# A minibinder for the HTH-type transcriptional regulator CymR

Target, CymR from Atribacterota: MKISTRARYGLRLLVDLAEHSGKDPVKLKDISRRQNISLNYLRQLIMPLESNNIVRSIRGNRGGYLLGKKPEEINLLDIMNLLEGPMNLVDCVHNKNLCQISDTCPTRKIWVEISEKMEQSLSQRSLKDLMENNEILN

Starting binder: SEQEFSRKFLDVLDKYNPELLKGEEEVKNSPGADKADDEGDELFDELSKLYKEFYKKGIDPETEDAEKKIGEYMNRALEILEKYKNQ

Backbone model:
């Protein structure tokens, strides 16, 4: 299993936004420049984030984006599920019907367990935990 | 589900329209950069409105086939992408 650019760049977008959004909205062009991510790719990633109230858009010439929730309220598993879908080490982890012996397969049990531990680890972390120094962000 | 819609929508954008990424780079290096930027903004405005429409309406699991409704929105996204493909 490999974490795609959606998750990596989506989380970098959110961290950059959290670190640079003071009173003024942050423009995607500025995030694109700082993070070296194409502007069009950021435009794609931000659509689900805005629709799920993770970010909020401000219209106009002085517009841009702000976080729609506090960093400690933005759960990493939720972001991963939104951008990547469920975390599966193999295709049969969340779909027993893909393999005829899935109910009795000893290796499937191990992959299910590991996948659940990965999801649990992400669910215990927020965007705040990714920022460089949590004491600064209070 | 909302996660299924989001994943499929991003899949469509990533795979169907590679010119979105190429167009941005070409715009920076091209004499017509301002005009191409305006057309790119319109494309993403239309896609964003479509995405927001899905979330605003939602899908009623008791009365609607979620797979069919998501498919209808993916077809509309493809139509928008085709509209701007050669511009």
């Amino acid at each position: 299993m490999k974490i795609s650019t959606r998750a990596r760049y989506g989380l970098r977008l959110l961290v950059d936004l959290a670190e640079h959004s003071g009173k003024d909205p942050v423009k995607l062009k500025d995030i694109s420049r700082r993070q070296n991510i194409s502007l069009n790719y950021l435009r794609q990633l931000i659509m689900p984030l805005e629709s799920n109230n993770i970010v909020r858009s401000i219209r106009g010439n002085r517009g841009g984006y702000l976080l729609g929730k506090k960093p400690e309220e933005i759960n990493l598993l939720d972001i991963m599920n939104l951008l990547e879908g469920p975390m599966n080490l193999v295709d049969c982890v969340h779909n027993k019907n893909l393999c005829q012996i899935s109910d009795t397969c000893p290796t499937r049990k191990i992959w299910v367990e590991i996948s659940e531990k990965m999801e649990q680890s992400l669910s215990q972390r927020s965007l705040k935990d990714l920022m460089e120094n949590n004491e600064i962000l209070n | 589900s909302e996660q299924e819609f989001s994943r499929k929508f991003l899949d469509v954008l990533d795979k169907y329209n590679p010119e979105l990424l190429k167009g941005e780079e070409e715009v920076k290096n091209s004499p017509g950069a301002d005009k191409a930027d305006d057309e790119g903004d319109e494309l993403f405005d239309e896609l964003s409105k479509l995405y927001k429409e899905f979330y605003k309406k939602g899908i009623d699991p008791e009365t609607e086939d979620a797979e069919k409704k998501i498919g209808e929105y993916m077809n509309r996204a493809l139509e928008i992408l085709e509209k701007y493909k050669n511009q």

Every structure, gain, loss and neutral effect described here was computed rather than measured.

## The two contact helices

In round 1, the predicted binding change for S48N+K52R was negligible. On binder helix 2, Asn48 remained peripheral, while Arg52 kept the lysine's salt bridge to target Glu50 but lay near the like-charged target Arg59. The starting design remained the parent sequence.

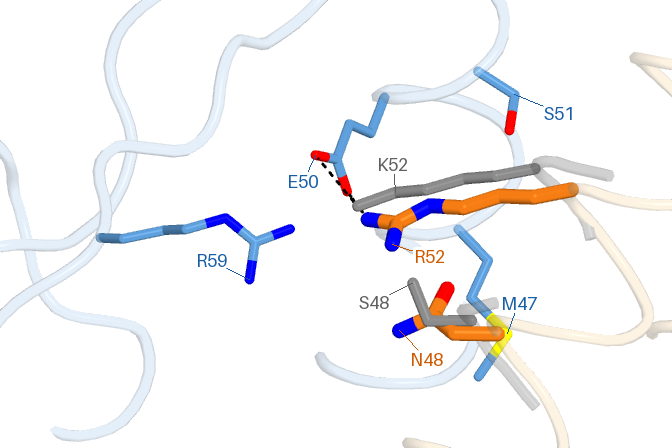
K52R and S48N near target Met47, Glu50 and Arg59, with old side chains gray, new ones orange and target residues blue. These views use one predicted model apiece and draw its polar contacts as dashes; the text goes by what most predictions agree on, which may be fewer bonds.

In round 2, the predicted consequence of D14Y+L47I+Y55E was weakened binding. The variant could not be placed reliably. Removing the charge that paired binder Asp14 with target Arg6 was a plausible cause, although the other mutations also altered contact residues.

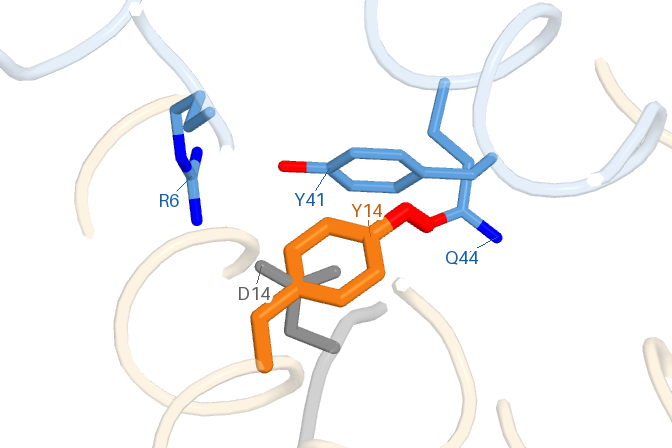
D14Y beside target Arg6, Tyr41 and Gln44.

After S6T+F44M in round 3, the binder was expected to roughly match the parent sequence in affinity. Its Thr6 met target Pro48 instead of hydrogen-bonding to the Leu82 backbone. Binder Met44 reached fewer residues than phenylalanine had, but retained packing against target Arg43 and Met47, which perhaps sufficed.

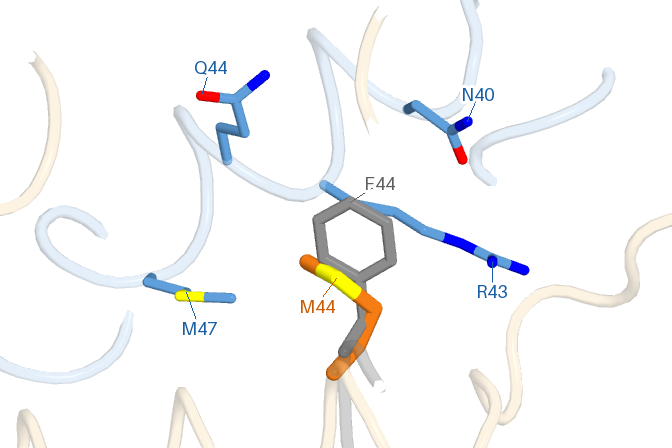
F44M among target Asn40, Arg43, Gln44 and Met47.

In the round 4 model, L13M+D41E appeared to leave the binder better at binding CymR. Its Met13 lay against target Gln44 as leucine had, while its Glu41 gave up a salt bridge to target Arg43. Elsewhere, binder Ser6 reached target Pro48 and binder Asp37 gained a backbone hydrogen bond with Arg43, possibly compensating. Both mutations were carried forward.

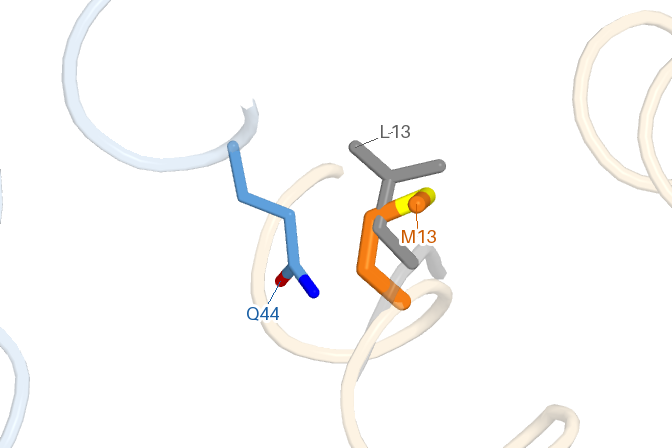
L13M next to target Gln44.

## The patch around target Arg6 and its flanks

The computed binding change for L10F+K22A+F44Y in round 5 was a decrease. Binder Phe10 extended to target Leu45 and Pro48, binder Tyr44 added a hydrogen bond to target Gln44, and K22A removed only glancing contacts. However, binder Asp11 lost its salt bridge to target Arg6 and binder Ser6 left Pro48, suggesting that added bulk disturbed neighboring interactions.

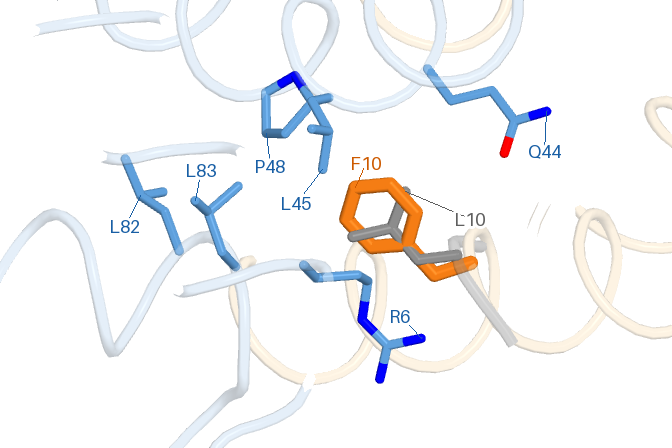
L10F among target Arg6, Gln44, Leu45, Pro48 and Leu83.

In round 6, the modelled consequence of L10Y+K28E was greatly weakened binding. Binder Leu10 had nestled against target Arg6, Gln44 and Leu83, and binder Lys28 had hydrogen-bonded to target Ser32. Glutamate cannot replace lysine as a donor, but with no dependable complex, neither mutation could be singled out.

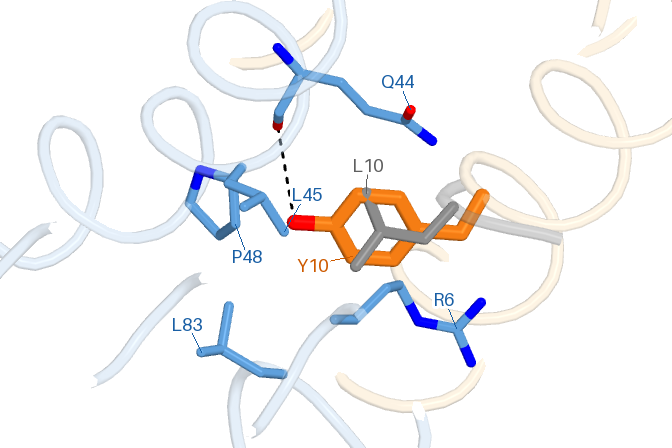
L10Y near target Arg6, Gln44 and Leu83.

After E2Y+K22N+E24T in round 7, the binder was predicted to lose affinity. Its Tyr2 and Thr24 only brushed the target, and its Asn22 gained a backbone hydrogen bond with target Ser38. Binder Asp37 lost its packing against target Leu39, at most a partial explanation.

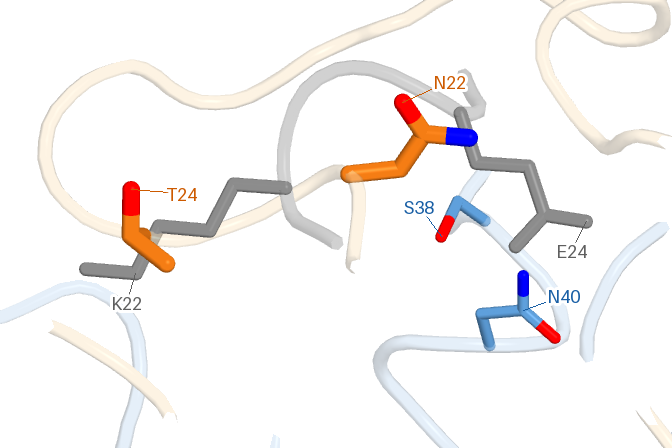
E24T and K22N near target Ser38 and Asn40, with the old binder superimposed on the new pose.

As modelled in round 8, Q3H+K52N left the binder no better or worse at binding. Its His3 kept contact with target Asn81 and added Leu82, and its Glu24 reached target Asn36. The salt bridge from binder Lys52 to target Glu50 disappeared, so it seemed either dispensable or offset by these gains.

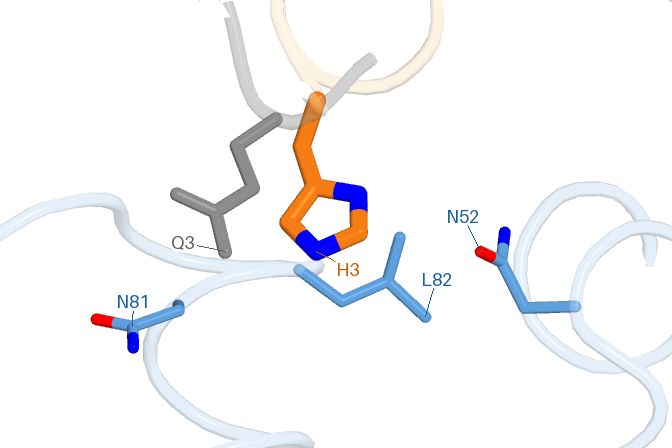
Q3H beside target Asn52, Asn81 and Leu82.

The predicted binding change for D14M+D37E in round 9 was a large decrease, and no reliable pose emerged. Binder Asp14 and Asp37 had paired with target Arg6 and Lys29, respectively. Methionine removed one charge and glutamate lengthened the reach of the other, so either pairing might have suffered.

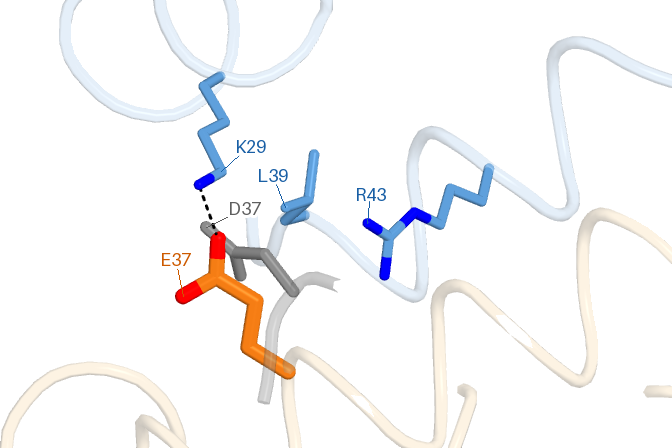
D37E near target Lys29, Leu39 and Arg43.

In round 10, the computed consequence of L10Y+S48Y+Y51I was preserved binding, in a shifted pose. Binder Tyr10 hydrogen-bonded to the backbone of target Leu45, while binder Ile51 disengaged and Phe44 shed contacts. Binder Tyr48 covered target Met47 and Pro48, perhaps replacing the ring lost from position 51. Tyrosine at position 10 was thus tolerable in this setting.

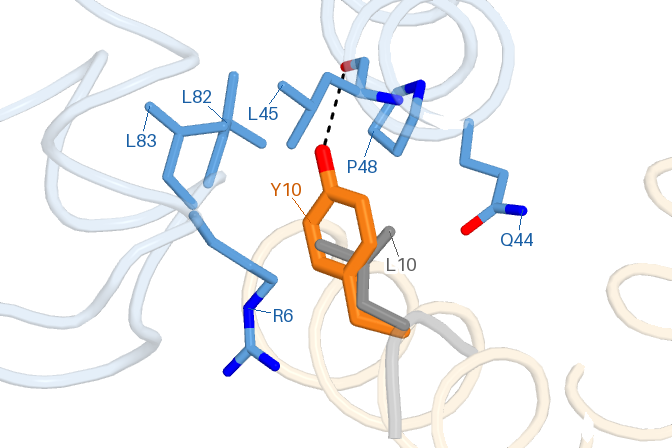
L10Y among target Arg6, Leu45, Pro48 and Leu83.

After L10Q+L21H+F44T in round 11, the binder was expected to show a large loss in affinity. Its placement became uncertain. Binder Leu21 had been marginal, but Leu10 and Phe44 had both packed around target Gln44, and polar replacements probably removed useful hydrophobic surface.

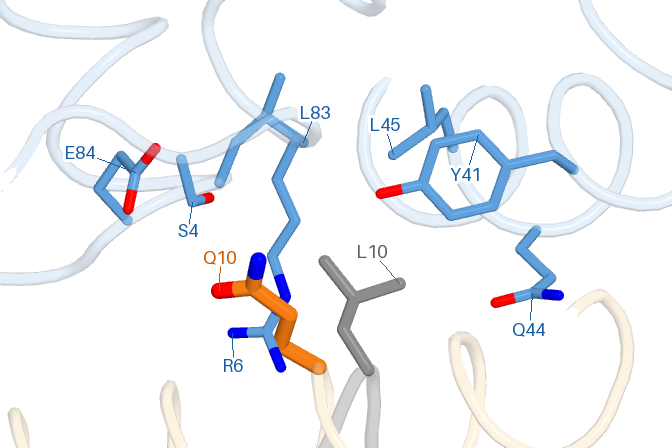
L10Q near target Arg6, Gln44 and Leu83, with the variant superimposed on the earlier pose.

In the round 12 model, R7D+G40D appeared to leave the binder far worse at binding, with no well-defined complex. Binder Arg7 had rested on target Glu84 and Gly85, where aspartate might be repelled. Replacing binder Gly40 could also have crowded target Asn40 and Arg43.

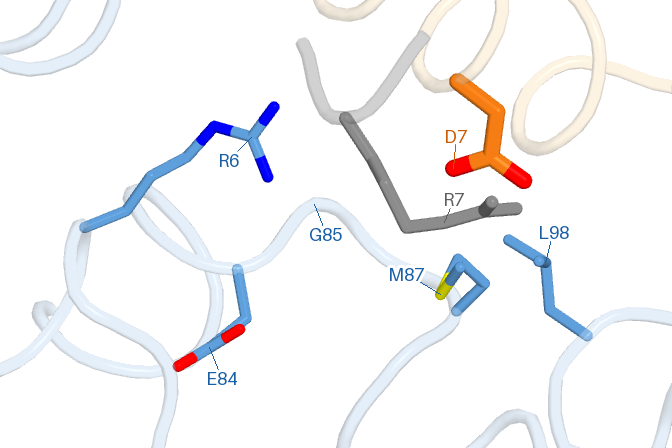
R7D beside target Arg6, Glu84 and Gly85.

## The margins of the interface

The predicted binding change for S6A+L21A in round 13 was an increase. Binder Ala6 stayed against the nonpolar ring of target Pro48 but lost serine's contacts with Leu82. Binder Ala21 exchanged leucine's glancing contacts for a backbone hydrogen bond with target Thr5. Smaller side chains may have let helix 1 settle more favorably, and both entered the parent sequence.

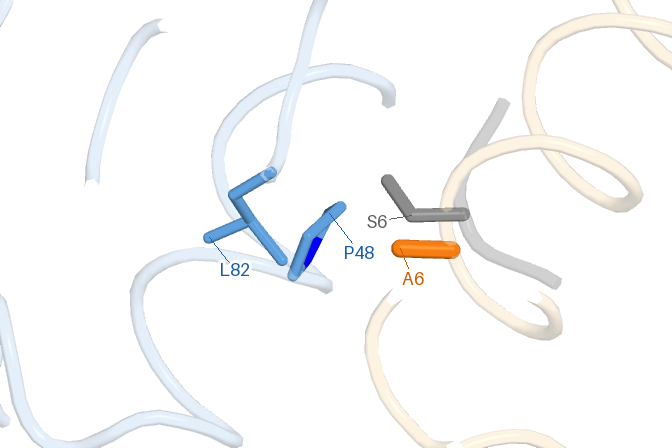
S6A next to target Pro48 and Leu82.

In round 14, the modelled consequence of G40S+S48K+Y55V was preserved binding. Binder Ser40 hydrogen-bonded to target Asn40, and binder Lys48 lay along target Met47 while pairing with Glu50. The shorter Val55 gave up tyrosine's packing on target Ser51 and hydrogen bond to Asn52, possibly cancelling those gains. The set was not retained.

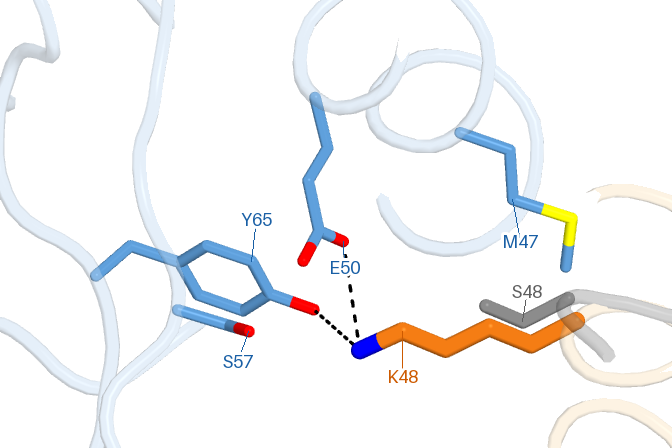
S48K near target Met47 and Glu50.

After A21L+N29D in round 15, the binder was predicted to fall far below the parent sequence in affinity. Its restored Leu21 contacted target Ser38 and Gln44 instead of Thr5, and its Leu20 left target Asn40 and Tyr41. This fitted a preference for alanine at position 21, although the loop mutation N29D could have acted without touching the target.

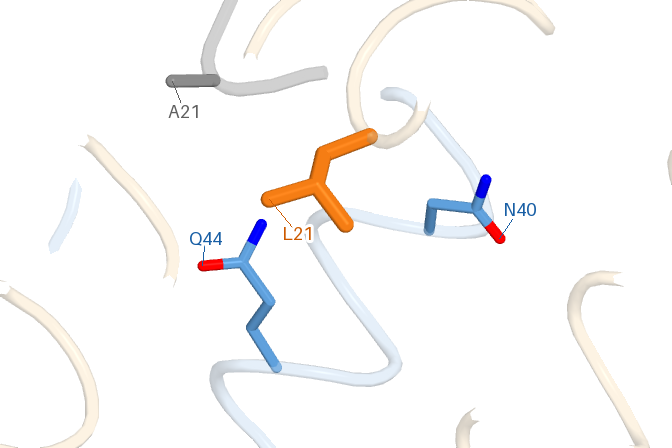
A21L near target Asn40 and Gln44, with the old binder superimposed on the new pose.

As modelled in round 16, G40S+Y55V+E62L left the binder far better at binding, and all three mutations were kept. Yet its Ser40 and Val55 only grazed the target, and loop residue Leu62 made no lasting contact. Binder Gln3 gained packing on target Asn81 and Leu82, and binder Asn17 hydrogen-bonded to target Gln44, while binder Phe9 and Leu20 lost contacts. Comparison with round 14 pointed to E62L, the absence of S48K, or both, but the contacts did not explain so large a gain.

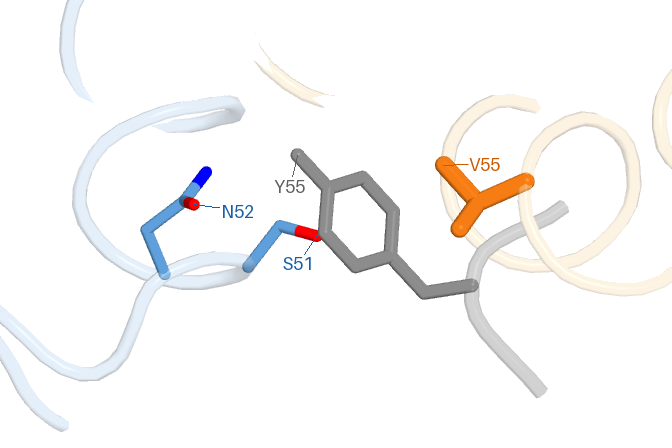
Y55V beside target Ser51 and Asn52.

The computed binding change for E24F+L47F in round 17 was a decrease. Binder Phe24 packed on target Ile37 and Ser38 but could not reproduce glutamate's hydrogen bonds to Ser38 and Asn40, a likely cost. Binder Phe47 still met target Met47, while binder Arg7 lost contacts with target Asn81 and Gly85.

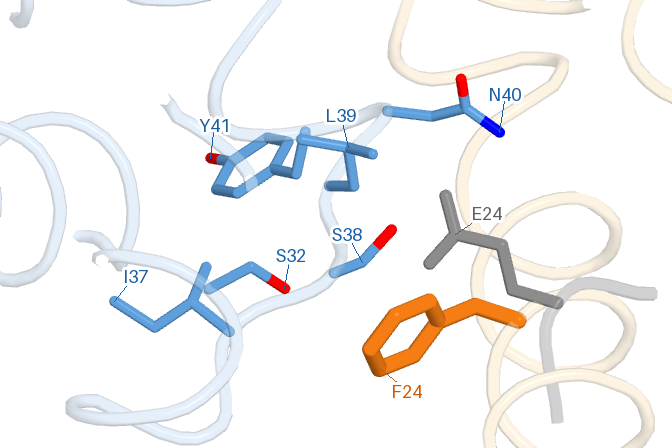
E24F among target Ile37, Ser38 and Asn40.

In round 18, the predicted consequence of E2D+L81H was essentially unchanged binding. Binder Asp2 remained peripheral. On helix 3, His81 gained a hydrogen bond to target Asn40 as binder Glu24 lost its own, apparently an even exchange of polar partners.

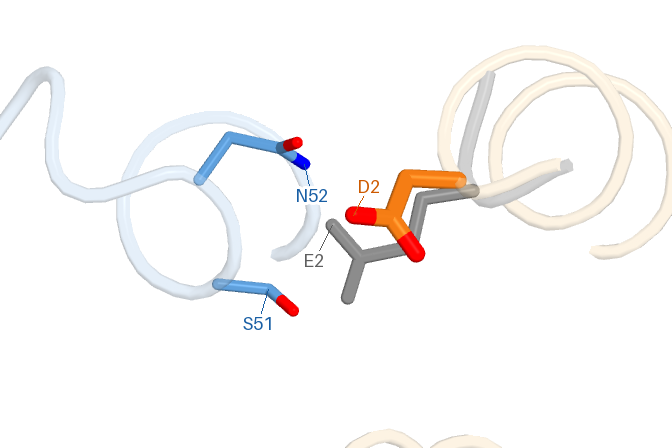
E2D near target Ser51 and Asn52.

After D34S+Y51D in round 19, the binder was expected to show a steep loss in affinity, and it could not be positioned with confidence. Its Asp34 had paired with target Lys29, and its Tyr51 had covered target Met47, Pro48 and Ser51. The lost salt bridge, a new charge facing a largely nonpolar patch, or both could have been responsible.

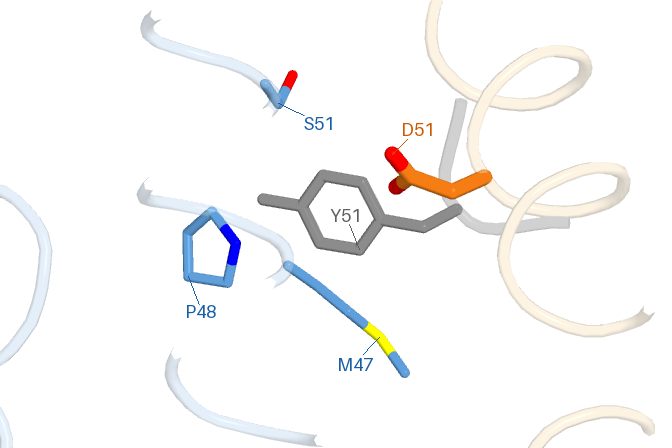
Y51D near target Met47, Pro48 and Ser51, with the variant superimposed on the earlier pose.

## The whole interface

The best design came from round 16 and carried S6A+L13M+L21A+G40S+D41E+Y55V+E62L. It was predicted to bind far better than the starting design, through a confidently modelled interface.

Final binder: SEQEFARKFLDVMDKYNPELAKGEEEVKNSPGADKADDESEELFDELSKLYKEFVKKGIDPLTEDAEKKIGEYMNRALEILEKYKNQ

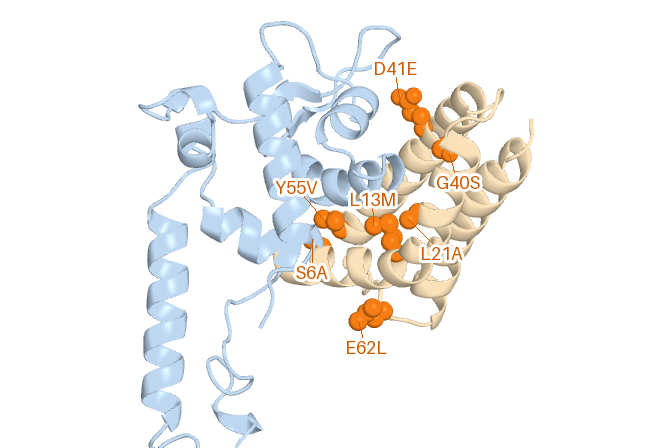
The final complex, with the target pale blue, the binder pale orange and side chains that differ from the start as orange spheres.

The predictions favored a hydrophobic center: binder Leu10 and Met13 against target Gln44, and binder Phe44, Leu47 and Tyr51 around target Met47. Acidic side chains flanked it, with binder Asp11 and Asp14 pairing with target Arg6, binder Asp34 and Asp37 with target Lys29, and binder Glu24 hydrogen-bonding to target Ser38 and Asn40. The favored binder also kept Arg7 and had small residues at positions 6 and 21, whereas positions 48 and 52 were permissive.

Because mutations came in groups, these individual preferences remained inferences. The predictions argued against removing the binder's acids at positions 14, 24 and 34, adding acids at 7, 40 or 51, enlarging Ala21, or replacing Leu10 and Phe44 together with polar residues. Extra contacts alone did not ensure better predicted binding, especially when established ones were lost.